Designing an antibody Fv against a phage helix-turn-helix protein

The target, a helix-turn-helix DNA binding domain protein from Caudoviricetes: MATAQHDLIEAKLPSGVTLRAFVAQRRRRGAGWRSIANELNDATGVYTSHTTLRRWFGSSEPKAVTDMNRAVSA

The starting Fv: VH: QVKLVESGGGVVQPGRSLRLSCEASGFTLSADLMHWVRQAPGKGLEWVAVILGKKDKKYYADSVKGRFTISRDNSKNTVFMQMDSLRAEDTAVYYCHRLYFGGGYYADYWGQGTLVTVSS VL: DIQMTQSPSTLSASVGDRVTITCRASQFIRNSVAWYQQKPGKAPKLLIYKASNLDSGVPSRFSGSGSETHFTLTISSLQPDDVATYYCQEINSVSWTFGQGTKVEIK

Co-folded model of the target and the binder:
């Protein structure tokens, strides 16, 4: 069940764009959660923290996306 | 040209019902959010309800939950608010309000308002 | 819900004075704030969006600033046409909470 904040952000995205798709596309390209939060704020006028976005979508990412985006040890 | 026109206000006794309409022109209502905002005489602005985009998700202020119902008829490009079990504190001018964000700018639209007076 | 605490409730100033109105949000909303002007008998009119962006057709003496939780609306030189009530609004939640309003008057 999506929260009110989730519903608001999704309602302000362009027609045919879901919040999940918006986030997934950028995560596949290596964008960090903070960067995505800022892009959503710019696109929708609504701020949601990077921690919240990670909580909503982080556990459902394919392993390949997660491995690509992890910090690599020096 | 974007235009919002409210109607359906009037004088009613407590416990009665009214139905407000907000007819939109100049944009496709089904793709956008619409809010109801009210203002009691001599008081500030109070958000009342919203209907979100295509999915018709609805949210209400606590003061009206269970009594007011927002809805949309896209064939008429119109948003409604059914107001049941009206109370004296519901007396206000009711505005429909759209704040569109797209293309890097906001577009602000208000109707002229419709007066609802609830008195015995 | 996000609460918006607006101050002052009433402000009297002379023509030409610099006027500042403040709003404080109960939680972090980055720049998701709008400011409105309302004259008696009329619907509100947008002045500022995203905390600092001036809406089209609004005189340049109006400006907005702030981020996170503290926001201001400034009129650099008050004019008679600016006599109105001003509202801040958070646009970060579904509830779109308004501040209590500030009535600006000329002395």
């Amino acid at each position: 069940m999506a929260t009110a904040q989730h519903d608001l952000i999704e309602a302000k995205l362009p027609s045919g764009v879901t919040l999940r798709a918006f986030v997934a596309q950028r995560r596949r390209r290596g964008a960090g959660w903070r960067s995505i939060a800022n892009e959503l704020n710019d696109a929708t006028g609504v701020y949601t923290s990077h921690t919240t976005l990670r909580r909503w979508f982080g556990s459902s990412e394919p392993k390949a996306v997660t491995d690509m985006n992890r910090a690599v040890s020096a | 040209q974007v235009k919002l026109v409210e109607s359906g206000g009037g004088v009613v006794q407590p416990g009665r019902s009214l139905r407000l309409s907000c007819e939109a022109s100049g944009f496709t209502l089904s793709a956008d959010l619409m809010h109801w905002v009210r203002q009691a005489p001599g008081k500030g602005l109070e958000w009342v309800a919203v209907i979100l985009g295509k999915k018709d998700k609805k949210y209400y202020a606590d003061s009206v939950k269970g009594r007011f119902t927002i809805s949309r008829d896209n064939s008429k490009n119109t948003v409604f608010m059914q107001m049941d079990s009206l109370r004296a504190e519901d007396t206000a001018v009711y505005y429909c309000h759209r704040l569109y964000f797209g293309g890097g700018y906001y577009a602000d639209y208000w109707g002229q308002g419709t007066l609802v007076t609830v008195s015995s | 819900d996000i609460q918006m605490t607006q101050s002052p409730s009433t402000l009297s100033a002379s023509v030409g004075d610099r006027v500042t109105i403040t709003c404080r949000a109960s939680q972090f909303i980055r720049n998701s704030v709008a400011w409105y002007q309302q004259k008696p008998g009329k619907a509100p009119k947008l002045l500022i969006y995203k905390a600092s962006n001036l809406d089209s057709g609004v005189p340049s003496r109006f400006s907005g600033s702030g981020s996170e939780t503290h926001f201001t609306l400034t009129i650099s030189s008050l004019q008679p046409d600016d006599v109105a009530t001003y509202y801040c609004q958070e646009i970060n939640s579904v509830s779109w909470t308004f501040g209590q309003g500030t009535k600006v008057e000329i002395k």

The site takes in a helical stretch from A4 to K12 with its flanking loops, and another from N38 to T44 that leads into the loop G45, V46, Y47. Target residues have no prefix, while H: and L: mark the antibody's heavy and light chains, each numbered sequentially. All structures and outcomes here are computed, and none comes from an experiment. Each mutant is built on and compared with the reference, the best design so far.

1. Is L:N31→D/L:I91→L predicted to be a better binder, a worse one, or equivalent? Result: Equivalent. Position L:31 in CDR-L1 only grazes N41, with or without a charge, and either aliphatic side chain at L:91 in CDR-L3 just brushes G45 and V46. Nearby, L:K50 gains a hydrogen bond to N41 while some packing elsewhere loosens. The starting design remains the reference.

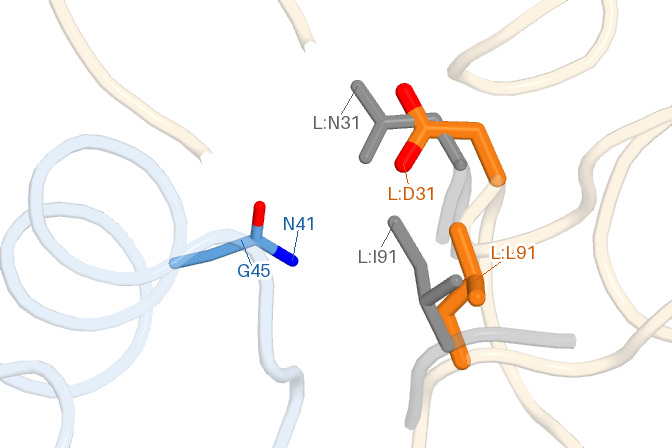
L:I91→L and L:N31→D near N41 and G45, with old side chains gray, new ones orange and target residues blue. Only one of the repeated predictions is pictured each time, with dashes for its possible hydrogen bonds; the text goes by what most predictions agree on, which may be fewer bonds.

2. Is H:F101→L/L:R30→H/L:N92→Y a predicted improvement over the reference? Result: No, it's a step backward. In CDR-H3, leucine loses the phenylalanine's fit against D42, A43 and T44. In CDR-L1, histidine gives up the arginine's hydrogen bonds to N38 and N41. In CDR-L3, tyrosine still leans on Y47 but lacks the bonds L:N92 makes to Q5 and the Y47 backbone. Any of these losses could contribute.

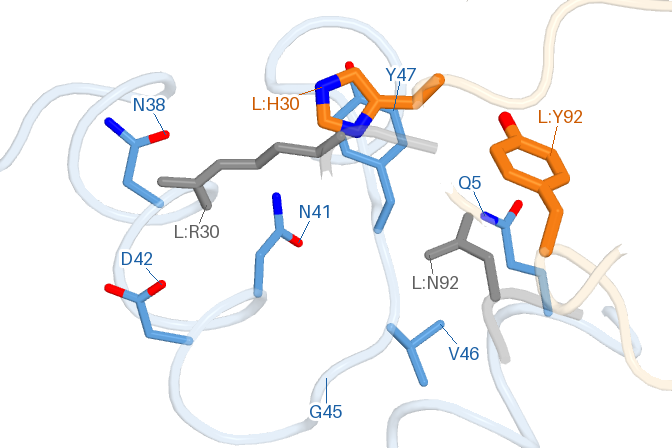
L:N92→Y and L:R30→H with Q5, N38, N41 and Y47.

3. What is the expected affinity change for H:Y59→L? Result: A decrease. This CDR-H2 tyrosine rests against A4 and D7 and hydrogen-bonds to D7. Leucine keeps only the A4 contact, and neighbouring H:L52 slips off D7 too. As a lone mutation, it shows that the tyrosine matters, probably for both the ring's reach and its hydroxyl.

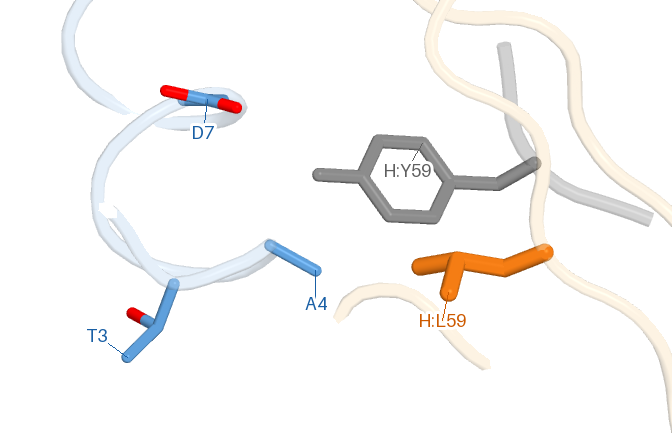
H:Y59→L beside T3, A4 and D7.

4. Is predicted binding lower or higher after H:Y106→L/L:F28→R/L:R30→A? Result: Lower. L:F28 in CDR-L1 lies against Y47, whereas arginine there finds no stable partner. L:A30 still touches Y47 but cannot hydrogen-bond to N38 or N41. H:106 in CDR-H3 loses only a glancing contact, so the light-chain mutations are the likelier cause.

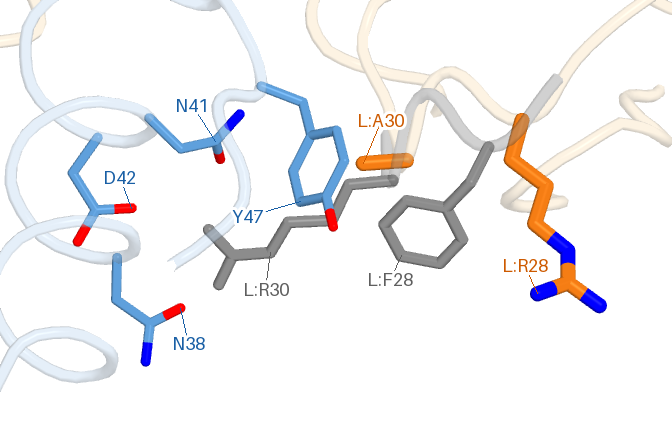
L:R30→A and L:F28→R with N38, N41, D42 and Y47.

5. Does L:R30→G/L:I91→V/L:N92→K favour or disfavour binding in the model? Result: It disfavours binding. The mutant cannot be placed reliably, so its contacts are unknown. Replacing both L:R30 and L:N92 plausibly removes much of the light chain's hold around N38, N41 and Y47.

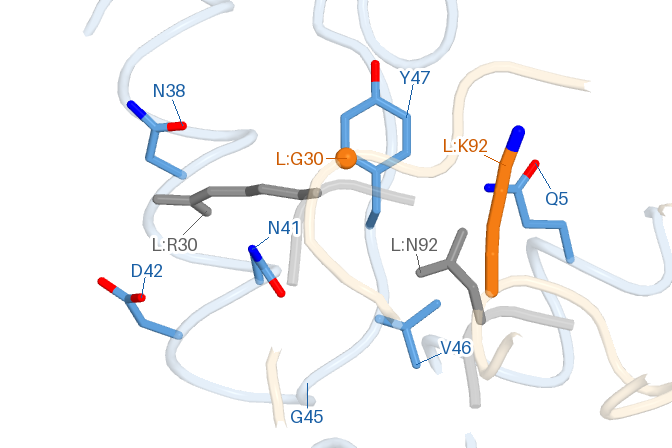
L:N92→K and L:R30→G with Q5, N38, N41 and Y47.

6. How is L:R30→Q/L:V94→A predicted to bind: better, worse, or equivalently? Result: Worse. Glutamine keeps the N41 hydrogen bond and the Y47 contact but no longer engages N38. In CDR-L3, trimming valine to alanine keeps A4 but lets go of L8. Both new side chains may simply be too short.

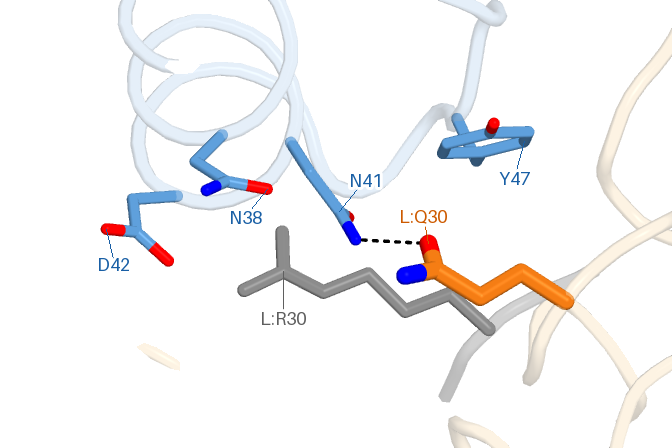
L:R30→Q with N38, N41, D42 and Y47.

7. Is H:K57→H/L:R30→K expected to improve on the reference? Result: Yes, an improvement. In CDR-H2, histidine trades a salt bridge with D7 for packing against it. L:K30, long and positive like arginine, keeps the N38 hydrogen bond and the Y47 contact, though not the bond to N41. These contacts do not explain the gain, and neither mutation can be credited alone. Both enter the new reference.

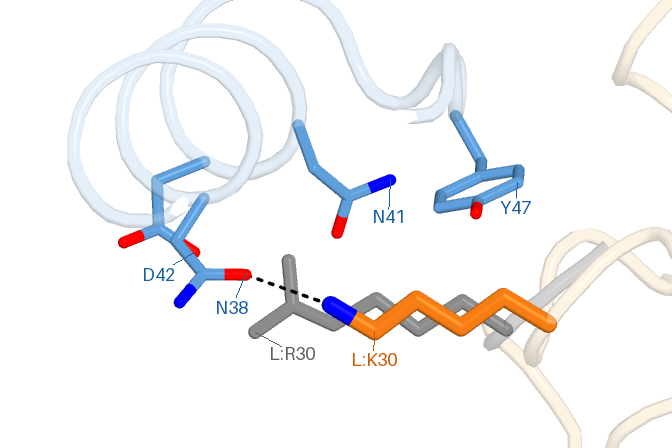
L:R30→K with N38, N41, D42 and Y47.

8. What affinity change is expected for H:L29→V? Result: None to speak of. Neither side chain at this CDR-H1 position makes lasting contact with the target, which fits the lack of effect. The reference keeps leucine.

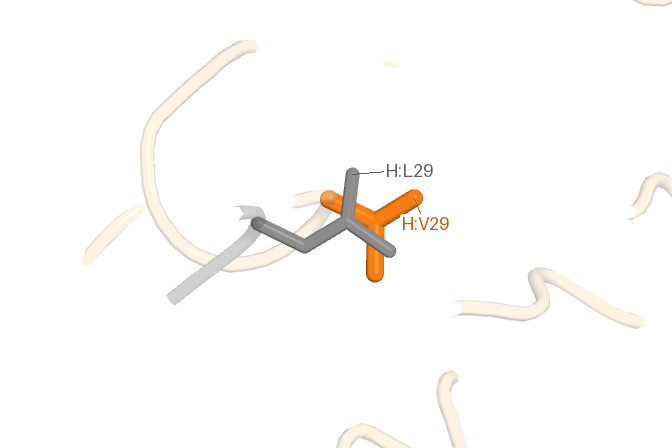
H:L29→V, with no target residue close enough to be drawn.

9. Is modelled binding lower or higher after H:L52→G/H:Y59→F/L:S32→A? Result: Much lower. Glycine erases the CDR-H2 leucine's packing against D7, L8 and A11. H:F59 still meets A4 but has no hydroxyl for D7, and L:A32 in CDR-L1 loses the serine's hydrogen bond to the G45 backbone. Weakening both sides of the site at once may explain the size of the drop.

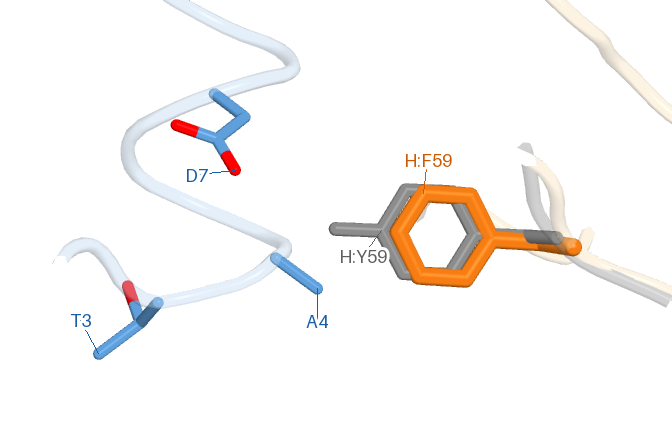
H:Y59→F beside T3, A4 and D7.

10. Is H:L52→R/H:Y59→R/H:Y106→T predicted to favour or disfavour binding? Result: It strongly disfavours binding. No trustworthy arrangement of the complex emerges. Arginines might seem to suit the acidic D7, but they replace residues that fit against the largely nonpolar face formed by A4, L8 and A11, where charge is probably unwelcome.

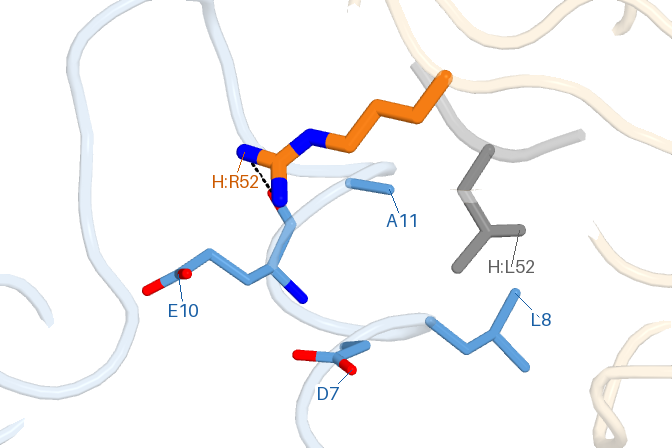
H:L52→R with D7, L8, E10 and A11.

11. By prediction, is H:G53→H/L:S32→A/L:N92→Y a better, worse, or equivalent binder? Result: A far worse binder. Its position on the target is uncertain. The light-chain mutations remove side chains that hydrogen-bond to the G45 and Y47 backbone, and histidine adds bulk to CDR-H2 where glycine sits near A11. Either could be disruptive.

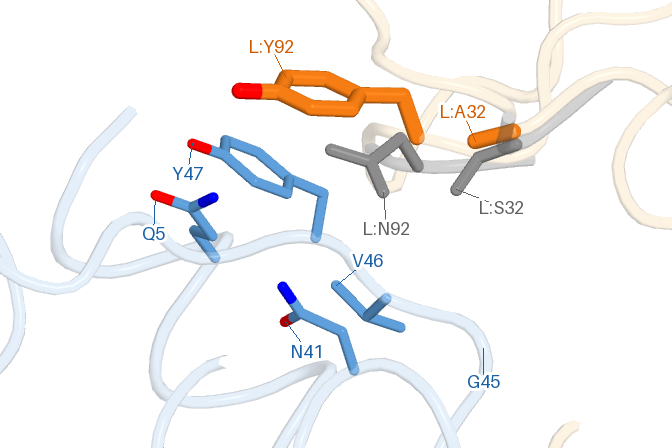
L:N92→Y and L:S32→A with Q5, N41, G45, V46 and Y47.

12. Does H:L33→W/H:H57→R/L:N92→L improve on the reference in the model? Result: No, it's a large step backward. The model settles on no dependable binding mode. Tryptophan may overfill the space where H:L33 of CDR-H1 meets A11 and K12, and arginine replaces the ring against D7. L:L92 is close to asparagine in size, but its side chain cannot hydrogen-bond.

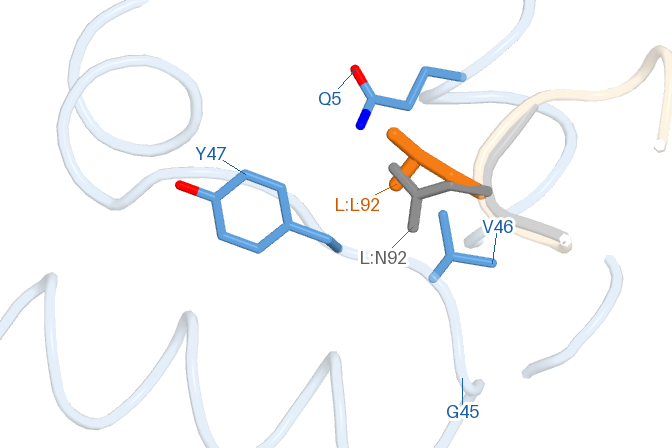
L:N92→L with Q5, G45, V46 and Y47.

13. What is the expected affinity change for H:Y59→N/H:F101→Q/L:S32→H? Result: A large decrease. The mutant has no convincing placement. Smaller polar amides replace the aromatic rings that cover A4 and the stretch from D42 to G45, while histidine may be too bulky beside G45. Their separate effects cannot be told apart.

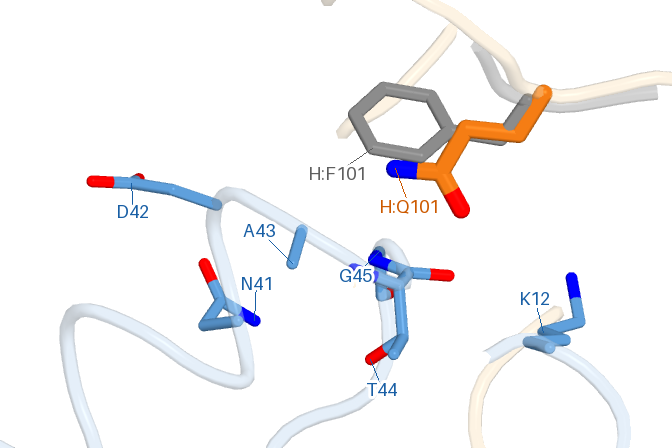
H:F101→Q, laid onto the earlier design's pose, with K12 and N41 through G45.

14. Is predicted binding lower or higher after L:S32→N/L:S93→T/L:W96→A? Result: Higher. L:N32 keeps the hydrogen bond to the G45 backbone and adds one to N41, as an amide's donor and acceptor allow. In CDR-L3, L:T93 remains marginal and L:A96 drops a faint contact with K12. CDR-H3 also resettles: H:Y100 meets K12 and bonds to the A43 backbone, H:G103 pairs backbones with D42, and H:F101 leaves A43 and T44. The new bonds may explain the gain, though no mutation is isolated. All three are carried forward.

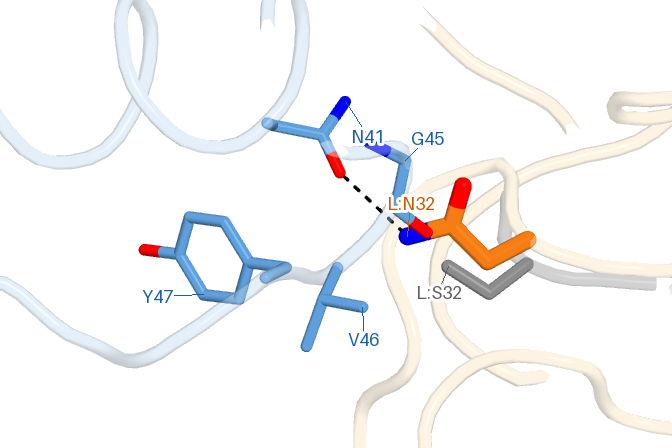
L:S32→N with N41, G45, V46 and Y47.

15. Does L:K30→N/L:N92→M favour or disfavour predicted binding? Result: It strongly disfavours binding. The shorter L:N30 loses the N38 hydrogen bond and only skims N41 and Y47. L:M92 forms neither of the asparagine's bonds to Q5 and Y47. The recently gained contacts of H:Y100, and the bond from L:N32 to N41, go too, suggesting that these positions steady the wider interface.

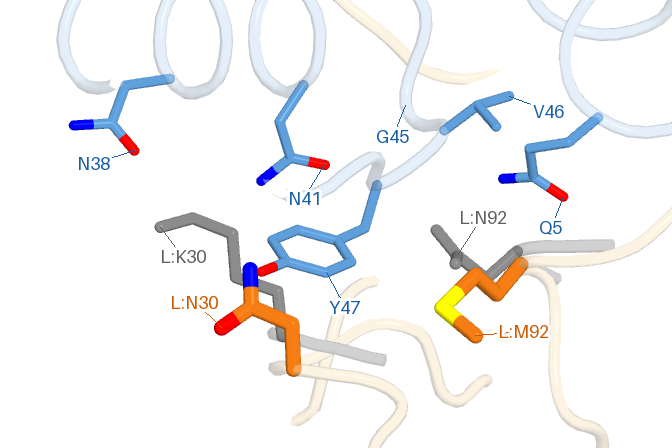
L:N92→M and L:K30→N with Q5, N38, N41 and Y47.

16. Is H:L99→I/H:G102→H/L:F28→S expected to bind better, worse, or equivalently? Result: Equivalently. The CDR-H3 positions H:99 and H:102 go from fleeting contact to none that lasts, and L:S28 leaves Y47. H:F101 gains packing against T44 and G45, perhaps offsetting lost contacts from H:Y100 and H:G103. L:F28 appears dispensable in this setting, but the reference is unchanged.

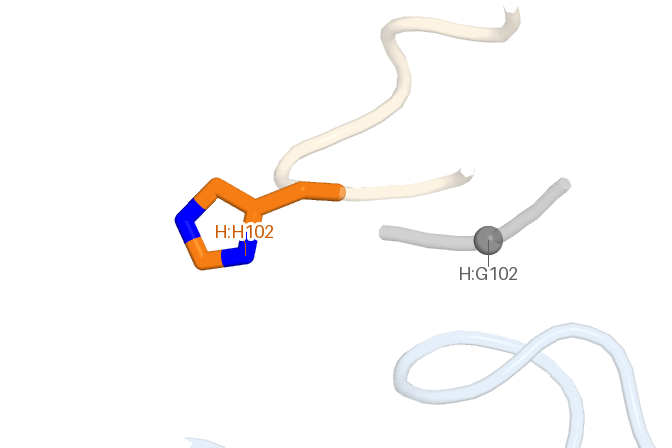
H:G102→H, with the old binder laid onto the new pose and no target residue close enough to be drawn.

17. Is H:L52→W/H:G102→L a predicted improvement over the reference? Result: No, it's a big step backward. The complex cannot be modelled with confidence. Since the previous mutant tolerates a larger residue at H:102, suspicion falls on tryptophan, which may not fit where leucine nestles against D7, L8 and A11.

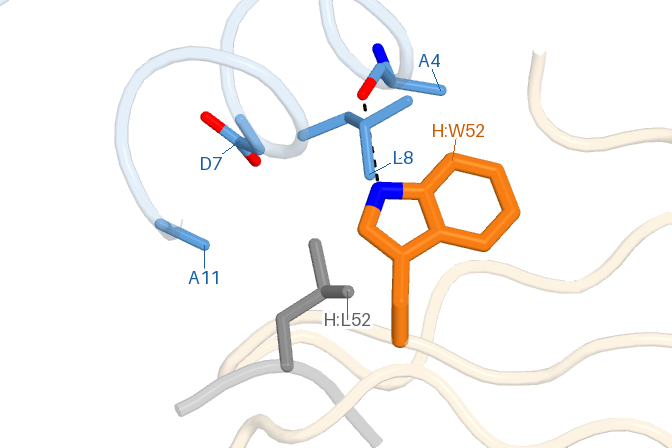
H:L52→W with A4, D7, L8 and A11.

18. What affinity change is expected for L:I91→Y? Result: An increase. Isoleucine only brushes K12, G45 and V46, whereas tyrosine rests against G45, and L:N32 now does so too. Glycine leaves its backbone exposed, and a flat ring probably covers it better than the aliphatic residues tried here. This lone mutation earns the credit and is kept.

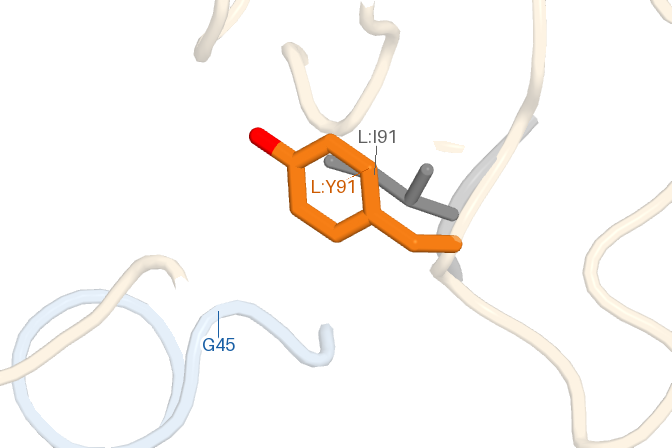
L:I91→Y beside G45.

The best design overall is this last mutant, which carries H:K57→H/L:R30→K/L:S32→N/L:I91→Y/L:S93→T/L:W96→A. Its modelled interface is confident, and it is predicted to bind far better than the start.

Its sequence: VH: QVKLVESGGGVVQPGRSLRLSCEASGFTLSADLMHWVRQAPGKGLEWVAVILGKKDHKYYADSVKGRFTISRDNSKNTVFMQMDSLRAEDTAVYYCHRLYFGGGYYADYWGQGTLVTVSS VL: DIQMTQSPSTLSASVGDRVTITCRASQFIKNNVAWYQQKPGKAPKLLIYKASNLDSGVPSRFSGSGSETHFTLTISSLQPDDVATYYCQEYNTVSATFGQGTKVEIK

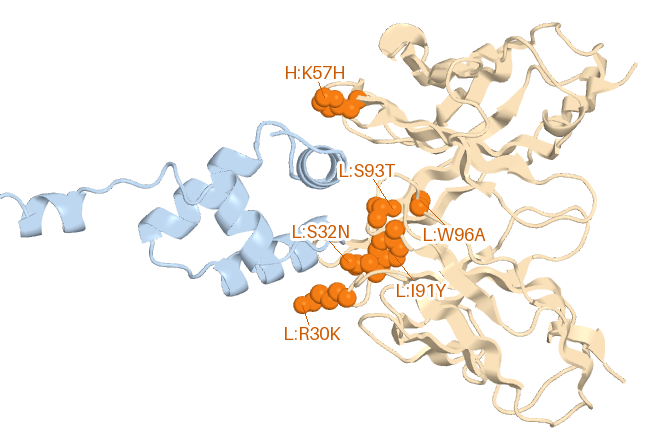
The final complex, with the target pale blue, the binder pale orange and side chains that differ from the start as orange spheres.

What does this target want from a binder? Along the helix from A4 to K12, the predictions favour medium-sized nonpolar side chains at H:L33, H:L52 and L:V94, a tyrosine at H:59 to cover A4 and hydrogen-bond to D7, and H:H57 against D7, where a salt bridge is not required. In the final model, H:K54 also bonds to the backbone around E10 to V17, and H:K55 forms a salt bridge with E10, though neither is tested by mutation.

From N38 to Y47, they favour hydrogen bonds and flat rings: a long, positive side chain at L:30 reaching N38, asparagine at L:32 bridging N41 and G45, asparagine at L:92 linking Q5 and Y47, and tyrosine at L:91 over G45. H:F101 and H:G103 add backbone pairing with G45, D42 and A43.

The predictions argue against shortening L:30, replacing L:N92, H:Y59 or H:F101, and putting a tiny, charged or very large residue at H:52. Only the roles of H:Y59 and L:Y91 rest on single mutations; the other preferences are inferred from combinations.